# Substitutions in a nanobody directed at an ASCH domain-containing protein

The binder covers a surface of an ASCH domain-containing protein where strands and adjoining loops present hydrophobic side chains bordered by basic ones. All structures and binding outcomes here are computational predictions, not measurements.

Target: MKCLSVSQPYADLIIQGKKTVELRTWNTKFRGEFLVHAPLVIKTEVCKKLGIDKESLRTGVIIGRAELYDVKVYNTAKELKSDYSKHLASSEFLDHKYGFLLKNPKELRVPIPYKGSLGIF

Starting nanobody: QVQLVETGGGLVQAGGSLRLSCVASGGTFRTVAWGWFRQAPGKERDFVAGIILEFDSTYYQDSVKGRFTISRDNAKNTVYLQMNSLKPEDTAVYYCKAYVPPGPNSRRAYDVWGRGTLVTVSS

This is the structural model for those sequences.
């Protein structure tokens, strides 16, 4: 895995170091650095809940990189909620039992446009 | 205005190798990333390889991993594509691309494309 698409505002939160757990419904054996891609879709309700101005968010770009160092398994909603400050995820992610543990975020000074058909991957 | 010129294309037999070069010229040139793309007859232009300078990291389309290598020489404003173990399906016009950051010539980031160089791989 060389690049991961993360919907805004979560992509910015990862690159800023505020979100250290990315929730997925699937597991991976990949460990290492990956590029963070912010697709065109913005999760507007998450922006409202977190007080984020959606007009300030970058989309259609690679915004930086992070490192996936481990995967945590959440077996109950209680376990998931206990890490709320790390994943910042809303209730729509209650069925997401895999937490990708992230460190060493690095923001690009100049984001790189990426739209899939002419992109890096 | 910045111009990119690709060289090194040509006719080669399957299993052969070619090295493409792309040189940037015109004024003060800076880039944050380079890309190689290709367009086969009747197809859309596809990504082949890229390099992000800030991270010193390289990226490849799956079909070329292990066969193609992107590299750069910043002093010469040049990006390279070493193409080994060429196959007929690699036949295309190859384009380089540079991602230019904001600077003295433009307040906005922009990209620029080369004119392309034809690679033909015969069976």
């Amino acid at each position: 895995m060389k690049c991961l698409s993360v919907s805004q505002p979560y992509a910015d939160l990862i690159i800023q170091g505020k979100k250290t757990v990315e929730l997925r419904t699937w597991n991976t054996k990949f460990r290492g650095e990956f590029l963070v891609h912010a697709p065109l879709v913005i999760k507007t309700e998450v922006c409202k809940k977190l007080g984020i101005d959606k007009e300030s968010l970058r989309t259609g770009v690679i915004i930086g990189r992070a490192e996936l160092y481990d995967v945590k398994v959440y077996n109950t909603a209680k376990e998931l909620k206990s890490d709320y400050s790390k994943h910042l995820a809303s209730s729509e992610f209650l069925d997401h039992k895999y937490g990708f543990l992230l460190k060493n975020p690095k923001e690009l000074r100049v984001p790189i446009p990426y739209k899939g058909s002419l992109g890096i991957f | 205005q910045v111009q990119l010129v690709e060289t090194g294309g040509g006719l080669v037999q399957a299993g052969g190798s070619l090295r493409l070069s792309c040189v940037a010229s015109g004024g003060t040139f800076r880039t944050v990333a380079w890309g190689w793309f290709r367009q086969a007859p009747g197809k859309e232009r596809d990504f082949v390889a890229g390099i992000i300078l800030e991270f010193d990291s390289t990226y490849y389309q799956d079909s070329v991993k292990g066969r193609f290598t992107i590299s750069r020489d910043n002093a010469k404003n040049t990006v390279y594509l070493q193409m080994n173990s060429l196959k007929p399906e690699d036949t295309a016009v190859y384009y380089c691309k540079a991602y230019v950051p904001p600077g003295p010539n433009s307040r906005r980031a922009y990209d620029v494309w080369g004119r392309g160089t034809l690679v033909t791989v015969s069976s």

Numbering is sequential along each chain and follows no antibody scheme. All substitutions are in the binder, and the starting design serves as the first lead.

## 1. A33M+Y59W+A109F

The A33M+Y59W+A109F variant is predicted to bind far less tightly than the current lead. Y59 in CDR2 originally rests on target L35 and I120, while A33 in CDR1 and A109 in CDR3 graze target I112 and V110, respectively. No reliable pose emerges. Added bulk may crowd the interface, but no single substitution can be blamed.

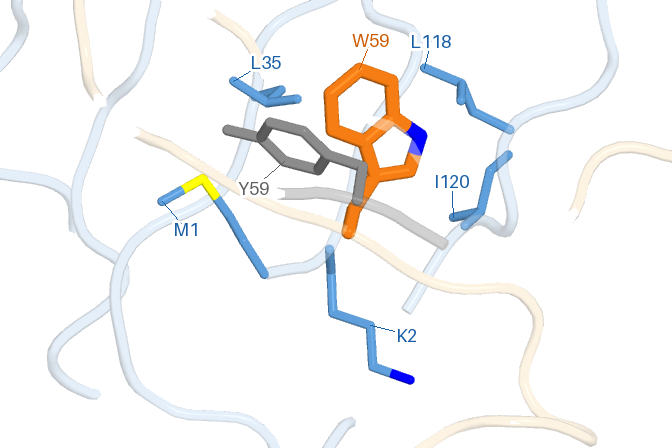
Y59W near target L35 and I120, with the old side chain gray, the new one orange and target residues blue. Throughout, dashed lines are the polar contacts of just the one model drawn; only those that persist from model to model count as bonds in the text.

## 2. E54N

Following E54N, modelled binding is much weaker. E54 in CDR2 lies against target L108 and R109, forming a salt bridge with R109 and a hydrogen bond to its backbone. Asparagine is shorter and neutral, which may explain why the variant cannot be placed confidently.

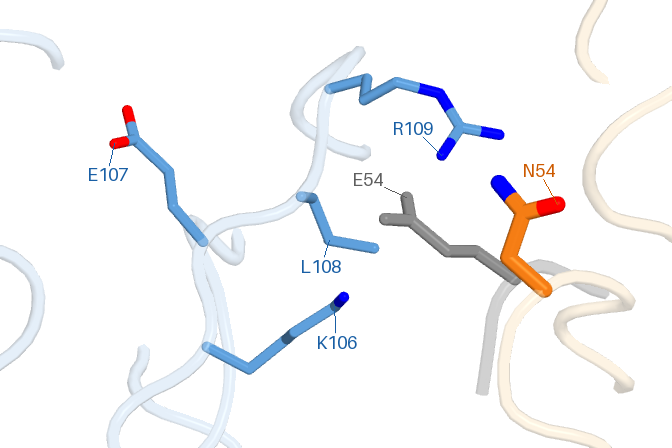
E54N overlaid on the earlier pose, near target L108 and R109.

## 3. F55Q

Predicted binding after F55Q is far worse than that of the current lead. F55 in CDR2 contacts target L35, G64, R65, K106 and L108. Polar glutamine probably cannot replace the ring's packing on leucines and the aliphatic stems of basic residues, and the pose becomes uncertain.

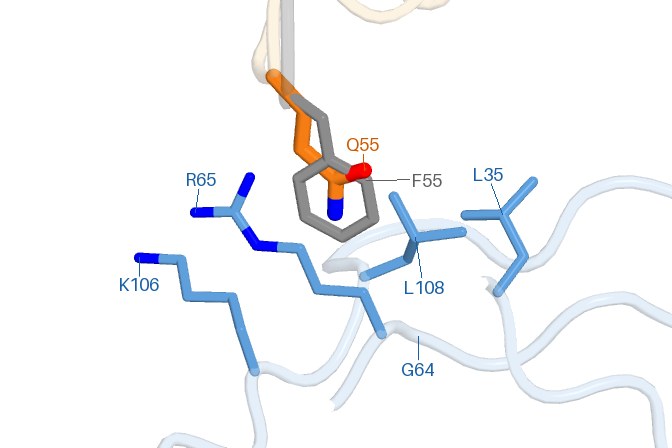
F55Q overlaid on the earlier pose, near target L35, R65 and L108.

## 4. T31I

When T31I is introduced, computed binding is essentially unchanged. Neither side chain at this CDR1 position makes steady contact, although binder R30 now approaches the like-charged target R109. T31 is retained.

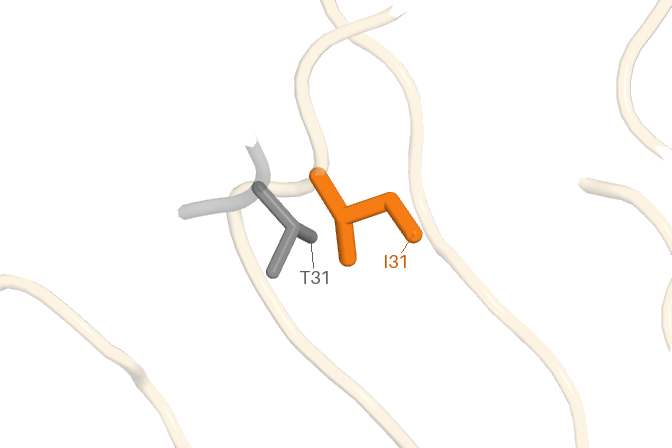
T31I, with no target residue close enough to draw.

## 5. F55L

The prediction is that F55L weakens binding. Leucine preserves hydrophobicity, yet no dependable pose replaces the ring's fit between target L35, R65 and L108. The loss is milder than with glutamine, suggesting that both nonpolar character and aromatic shape matter.

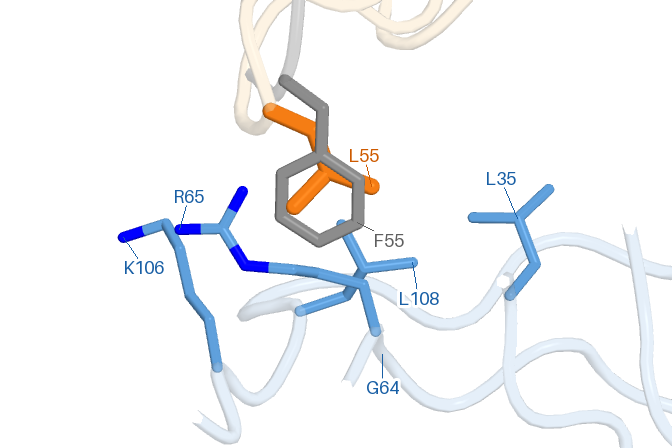
F55L near target L35, R65 and L108.

## 6. E54R

The E54R complex is predicted to be far less tight than that of the current lead. Its geometry is unresolved, but a positive charge replaces the salt-bridge partner of target R109, making repulsion plausible.

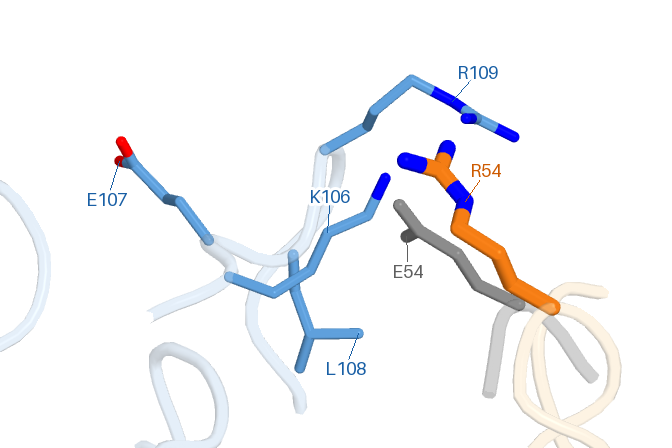
E54R overlaid on the earlier pose, near target K106 and R109.

## 7. E54L

Following E54L, the nanobody is expected to bind much more weakly. No convincing pose is found. Leucine can form neither the salt bridge nor the side-chain hydrogen bond to target R109, so packing alone appears insufficient here.

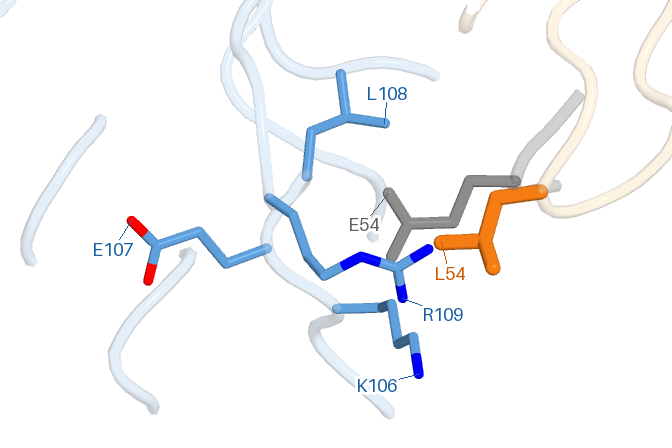
E54L overlaid on the earlier pose, near target L108 and R109.

## 8. L53V

Modelled binding after L53V is better, and this variant becomes the current lead. Neither residue at this CDR2 position steadily touches the target, but binder A33 now settles against target I112. The smaller, branched valine may act indirectly through loop shape.

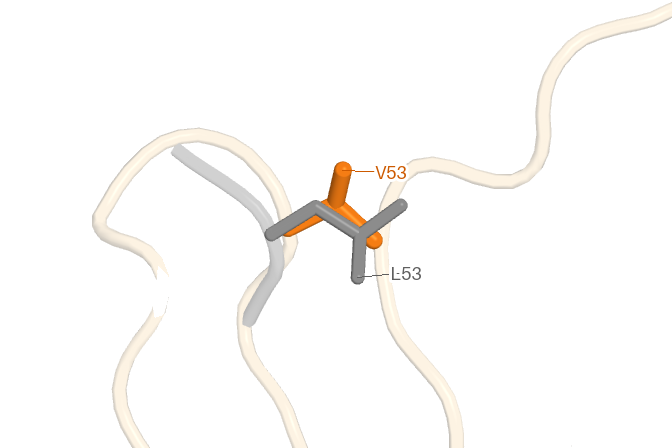
L53V, with no target residue close enough to draw.

## 9. V32A

Introducing V32A leaves predicted binding about the same, and it is not adopted. Alanine in CDR1 still meets target V110, so valine's extra methyl groups seem dispensable. Elsewhere, target F121 exchanges binder Y59 for A33, and framework F47 gains contact with target G119.

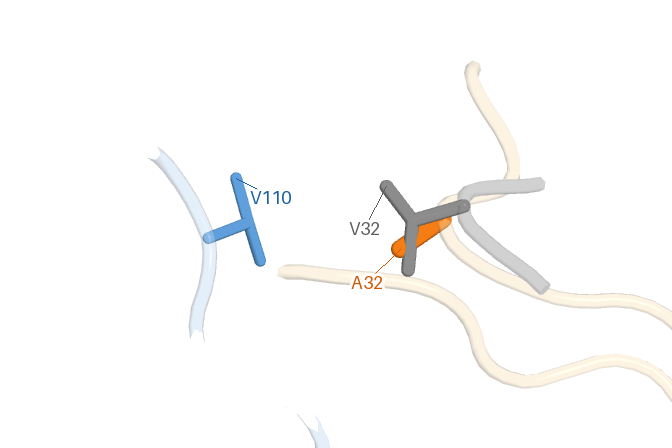
V32A beside target V110.

## 10. A33S

A33S is expected to strengthen binding and joins L53V in the current lead. Serine keeps the contact with target I112 while the pose shifts. Binder T58 gains a backbone-to-backbone hydrogen bond with target M1, and binder V32 and F47 reach target I112 and Y114, respectively. Framework contacts with target I120 and F121 are lost. The benefit may come from this repositioning, since the new hydroxyl shows no hydrogen bond to the target.

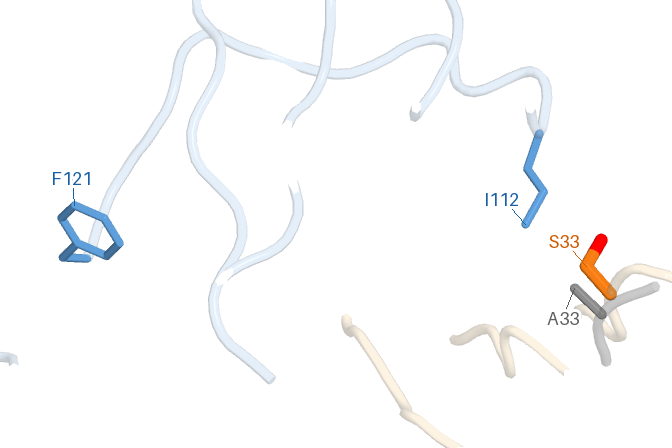
A33S near target I112 and F121.

## 11. S33Y+E54D+F55L

The S33Y+E54D+F55L variant is computed to bind far less tightly than the current lead. Binder Y33 adds packing and a hydrogen bond with target F121. Binder D54 keeps both polar links to target R109 and gains a hydrogen bond to K106, but leaves L108. Binder L55 lacks the ring's contacts with target L35 and G64, and the shifted pose breaks the backbone bond to target M1. These losses apparently outweigh the gains, though the substitutions' shares cannot be separated.

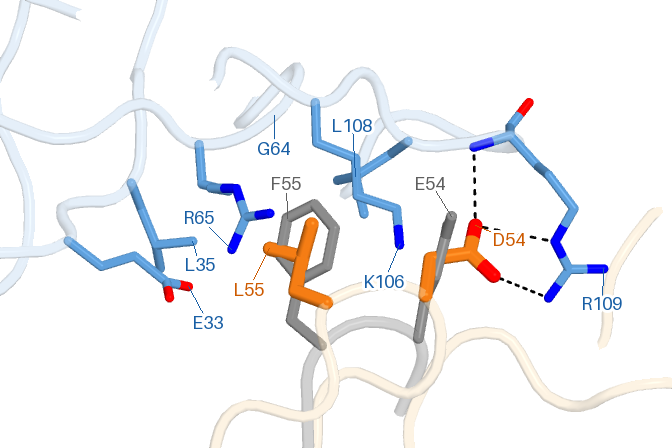
F55L and E54D near target L35, K106, L108 and R109.

## 12. S33Y+E54T+S57E

Following S33Y+E54T+S57E, predicted binding is much weaker. The substitutions add bulk beside target I112, remove the charge paired with target R109, and put an acid where CDR2 touches target M1. Losing the salt bridge is a plausible contributor, but the variant has no trustworthy pose to examine.

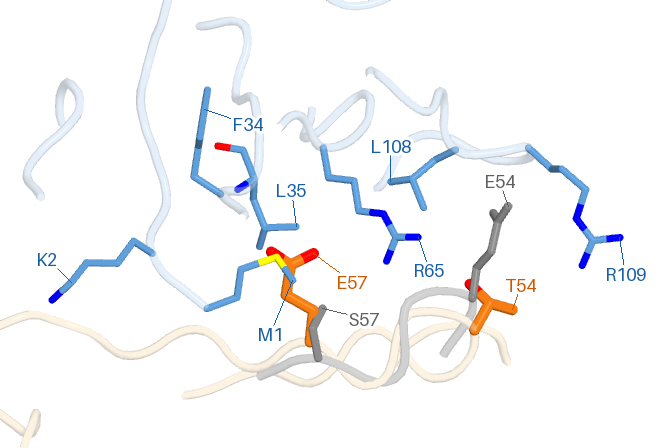
E54T and S57E overlaid on the earlier pose, near target M1 and R109.

## 13. P101A

Computed binding after P101A is on par with that of the current lead, which stands. This CDR3 position loses its glancing contact with target V110. The backbone of binder P104 gains a hydrogen bond to target R109, perhaps offset by the approach of binder R30 to that same positive charge.

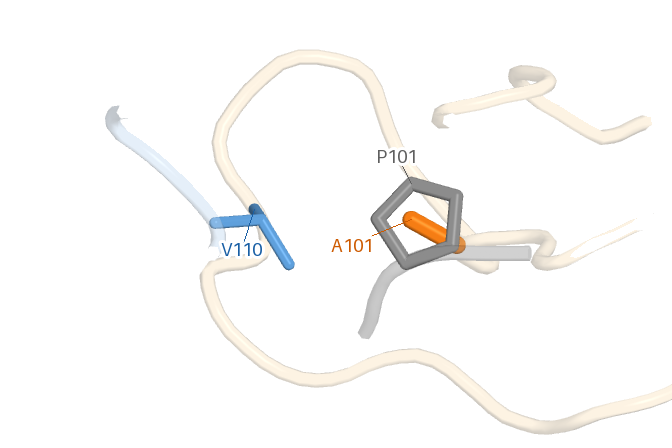
P101A near target V110.

## 14. I52M+F55Q+Y99I

When I52M+F55Q+Y99I is introduced, modelled binding is greatly weakened. In the current lead, I52 in CDR2 sits against target L35, I62 and I112, and Y99 in CDR3 against target P113. The variant's placement is uncertain. F55Q was damaging alone and could suffice, leaving the other effects unknown.

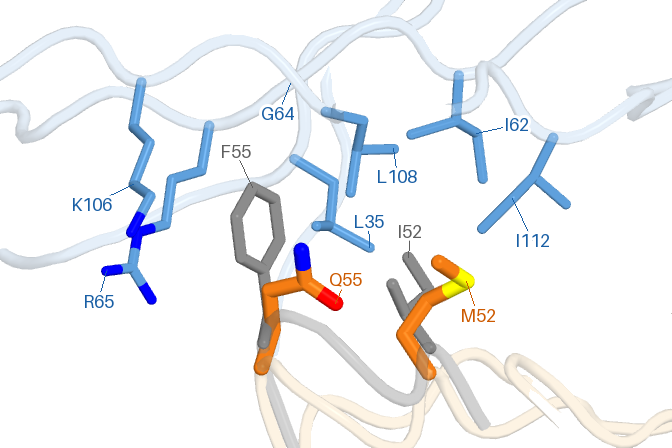
I52M and F55Q overlaid on the earlier pose, near target L35, I62 and L108.

## 15. V32A+S57A+P101A

The prediction is that V32A+S57A+P101A strengthens binding, and all three enter the current lead. Binder A32 keeps target V110 but loses I112, binder A57 still meets target M1, and binder A101 only brushes target V110. Binder Y59 also leaves target Y114, so the contacts do not explain the gain. V32A and P101A were each neutral alone, but S57A is not isolated, and the combination may matter.

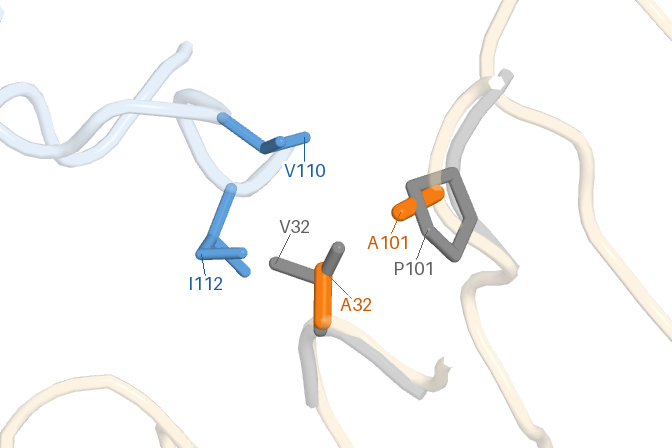
V32A and P101A near target V110 and I112.

## 16. I52T

The I52T variant is predicted to bind less tightly than the current lead. Isoleucine spans target L35, I62, L108 and I112, whereas threonine reaches only L35. The smaller, more polar side chain probably leaves this hydrophobic patch underfilled.

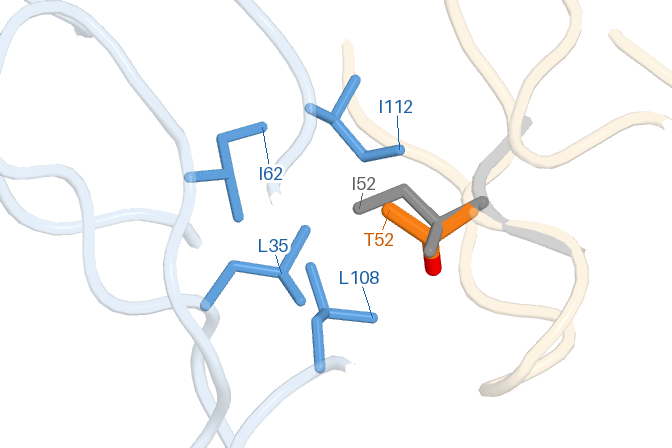
I52T near target L35, I62, L108 and I112.

## 17. A109P

Following A109P, the nanobody is expected to bind about as strongly as before, and alanine stays. Proline turns a marginal CDR3 contact with target V110 into fuller packing, while binder K65 nears the like-charged target K2. These effects may be small or may cancel.

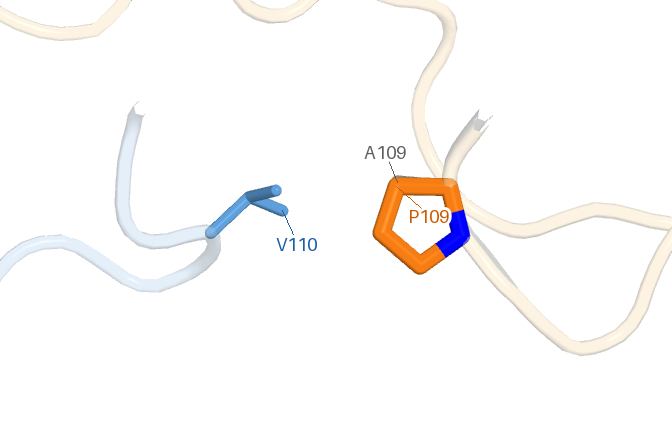
A109P beside target V110.

## 18. Y99F

Predicted binding after Y99F roughly matches that of the current lead, which is retained. Both rings lie against target V110, I112 and P113, suggesting that the hydroxyl contributes little.

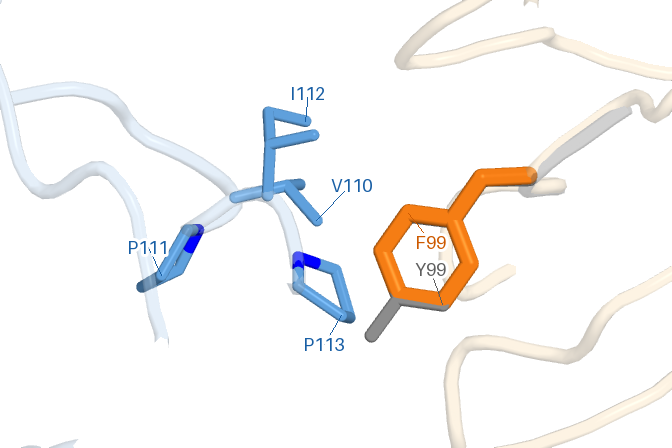
Y99F near target V110, I112 and P113.

## Final design and predicted preferences

The best design overall carries V32A+A33S+L53V+S57A+P101A. It is predicted to bind far better than the starting nanobody, with a confidently modelled interface.

Final nanobody: QVQLVETGGGLVQAGGSLRLSCVASGGTFRTASWGWFRQAPGKERDFVAGIIVEFDATYYQDSVKGRFTISRDNAKNTVYLQMNSLKPEDTAVYYCKAYVAPGPNSRRAYDVWGRGTLVTVSS

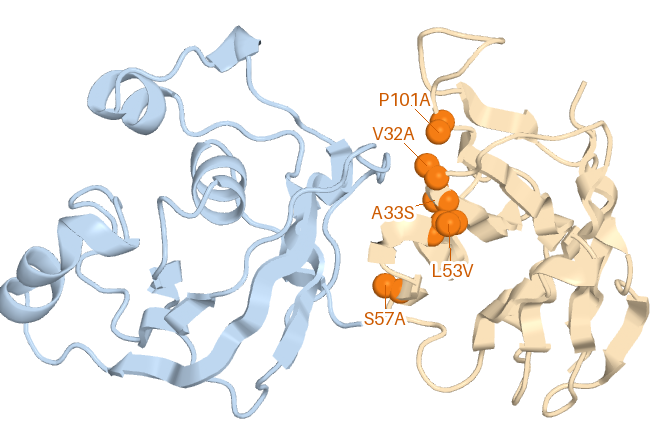
The final complex, with the target pale blue, the binder pale orange and side chains that differ from the start as orange spheres.

The predictions favor an interface carried by CDR2. Binder position 52 suits a hydrophobic side chain such as isoleucine, large enough to span target L35, I62, L108 and I112. Position 54 favors glutamate paired with target R109, and position 55 favors phenylalanine against the patch around target L35 and G64. Binder T58 adds a backbone hydrogen bond to target M1, while binder Y59 covers target L35 and I62.

Around this core, the favored binder has valine at 53, serine at 33 and alanines together at 32, 57 and 101, with either tyrosine or phenylalanine at 99. The predictions argue against neutralizing or reversing the charge at 54, removing the ring at 55, or placing a smaller polar residue at 52. Bulk at 33 also warrants caution, although it appears only alongside other substitutions.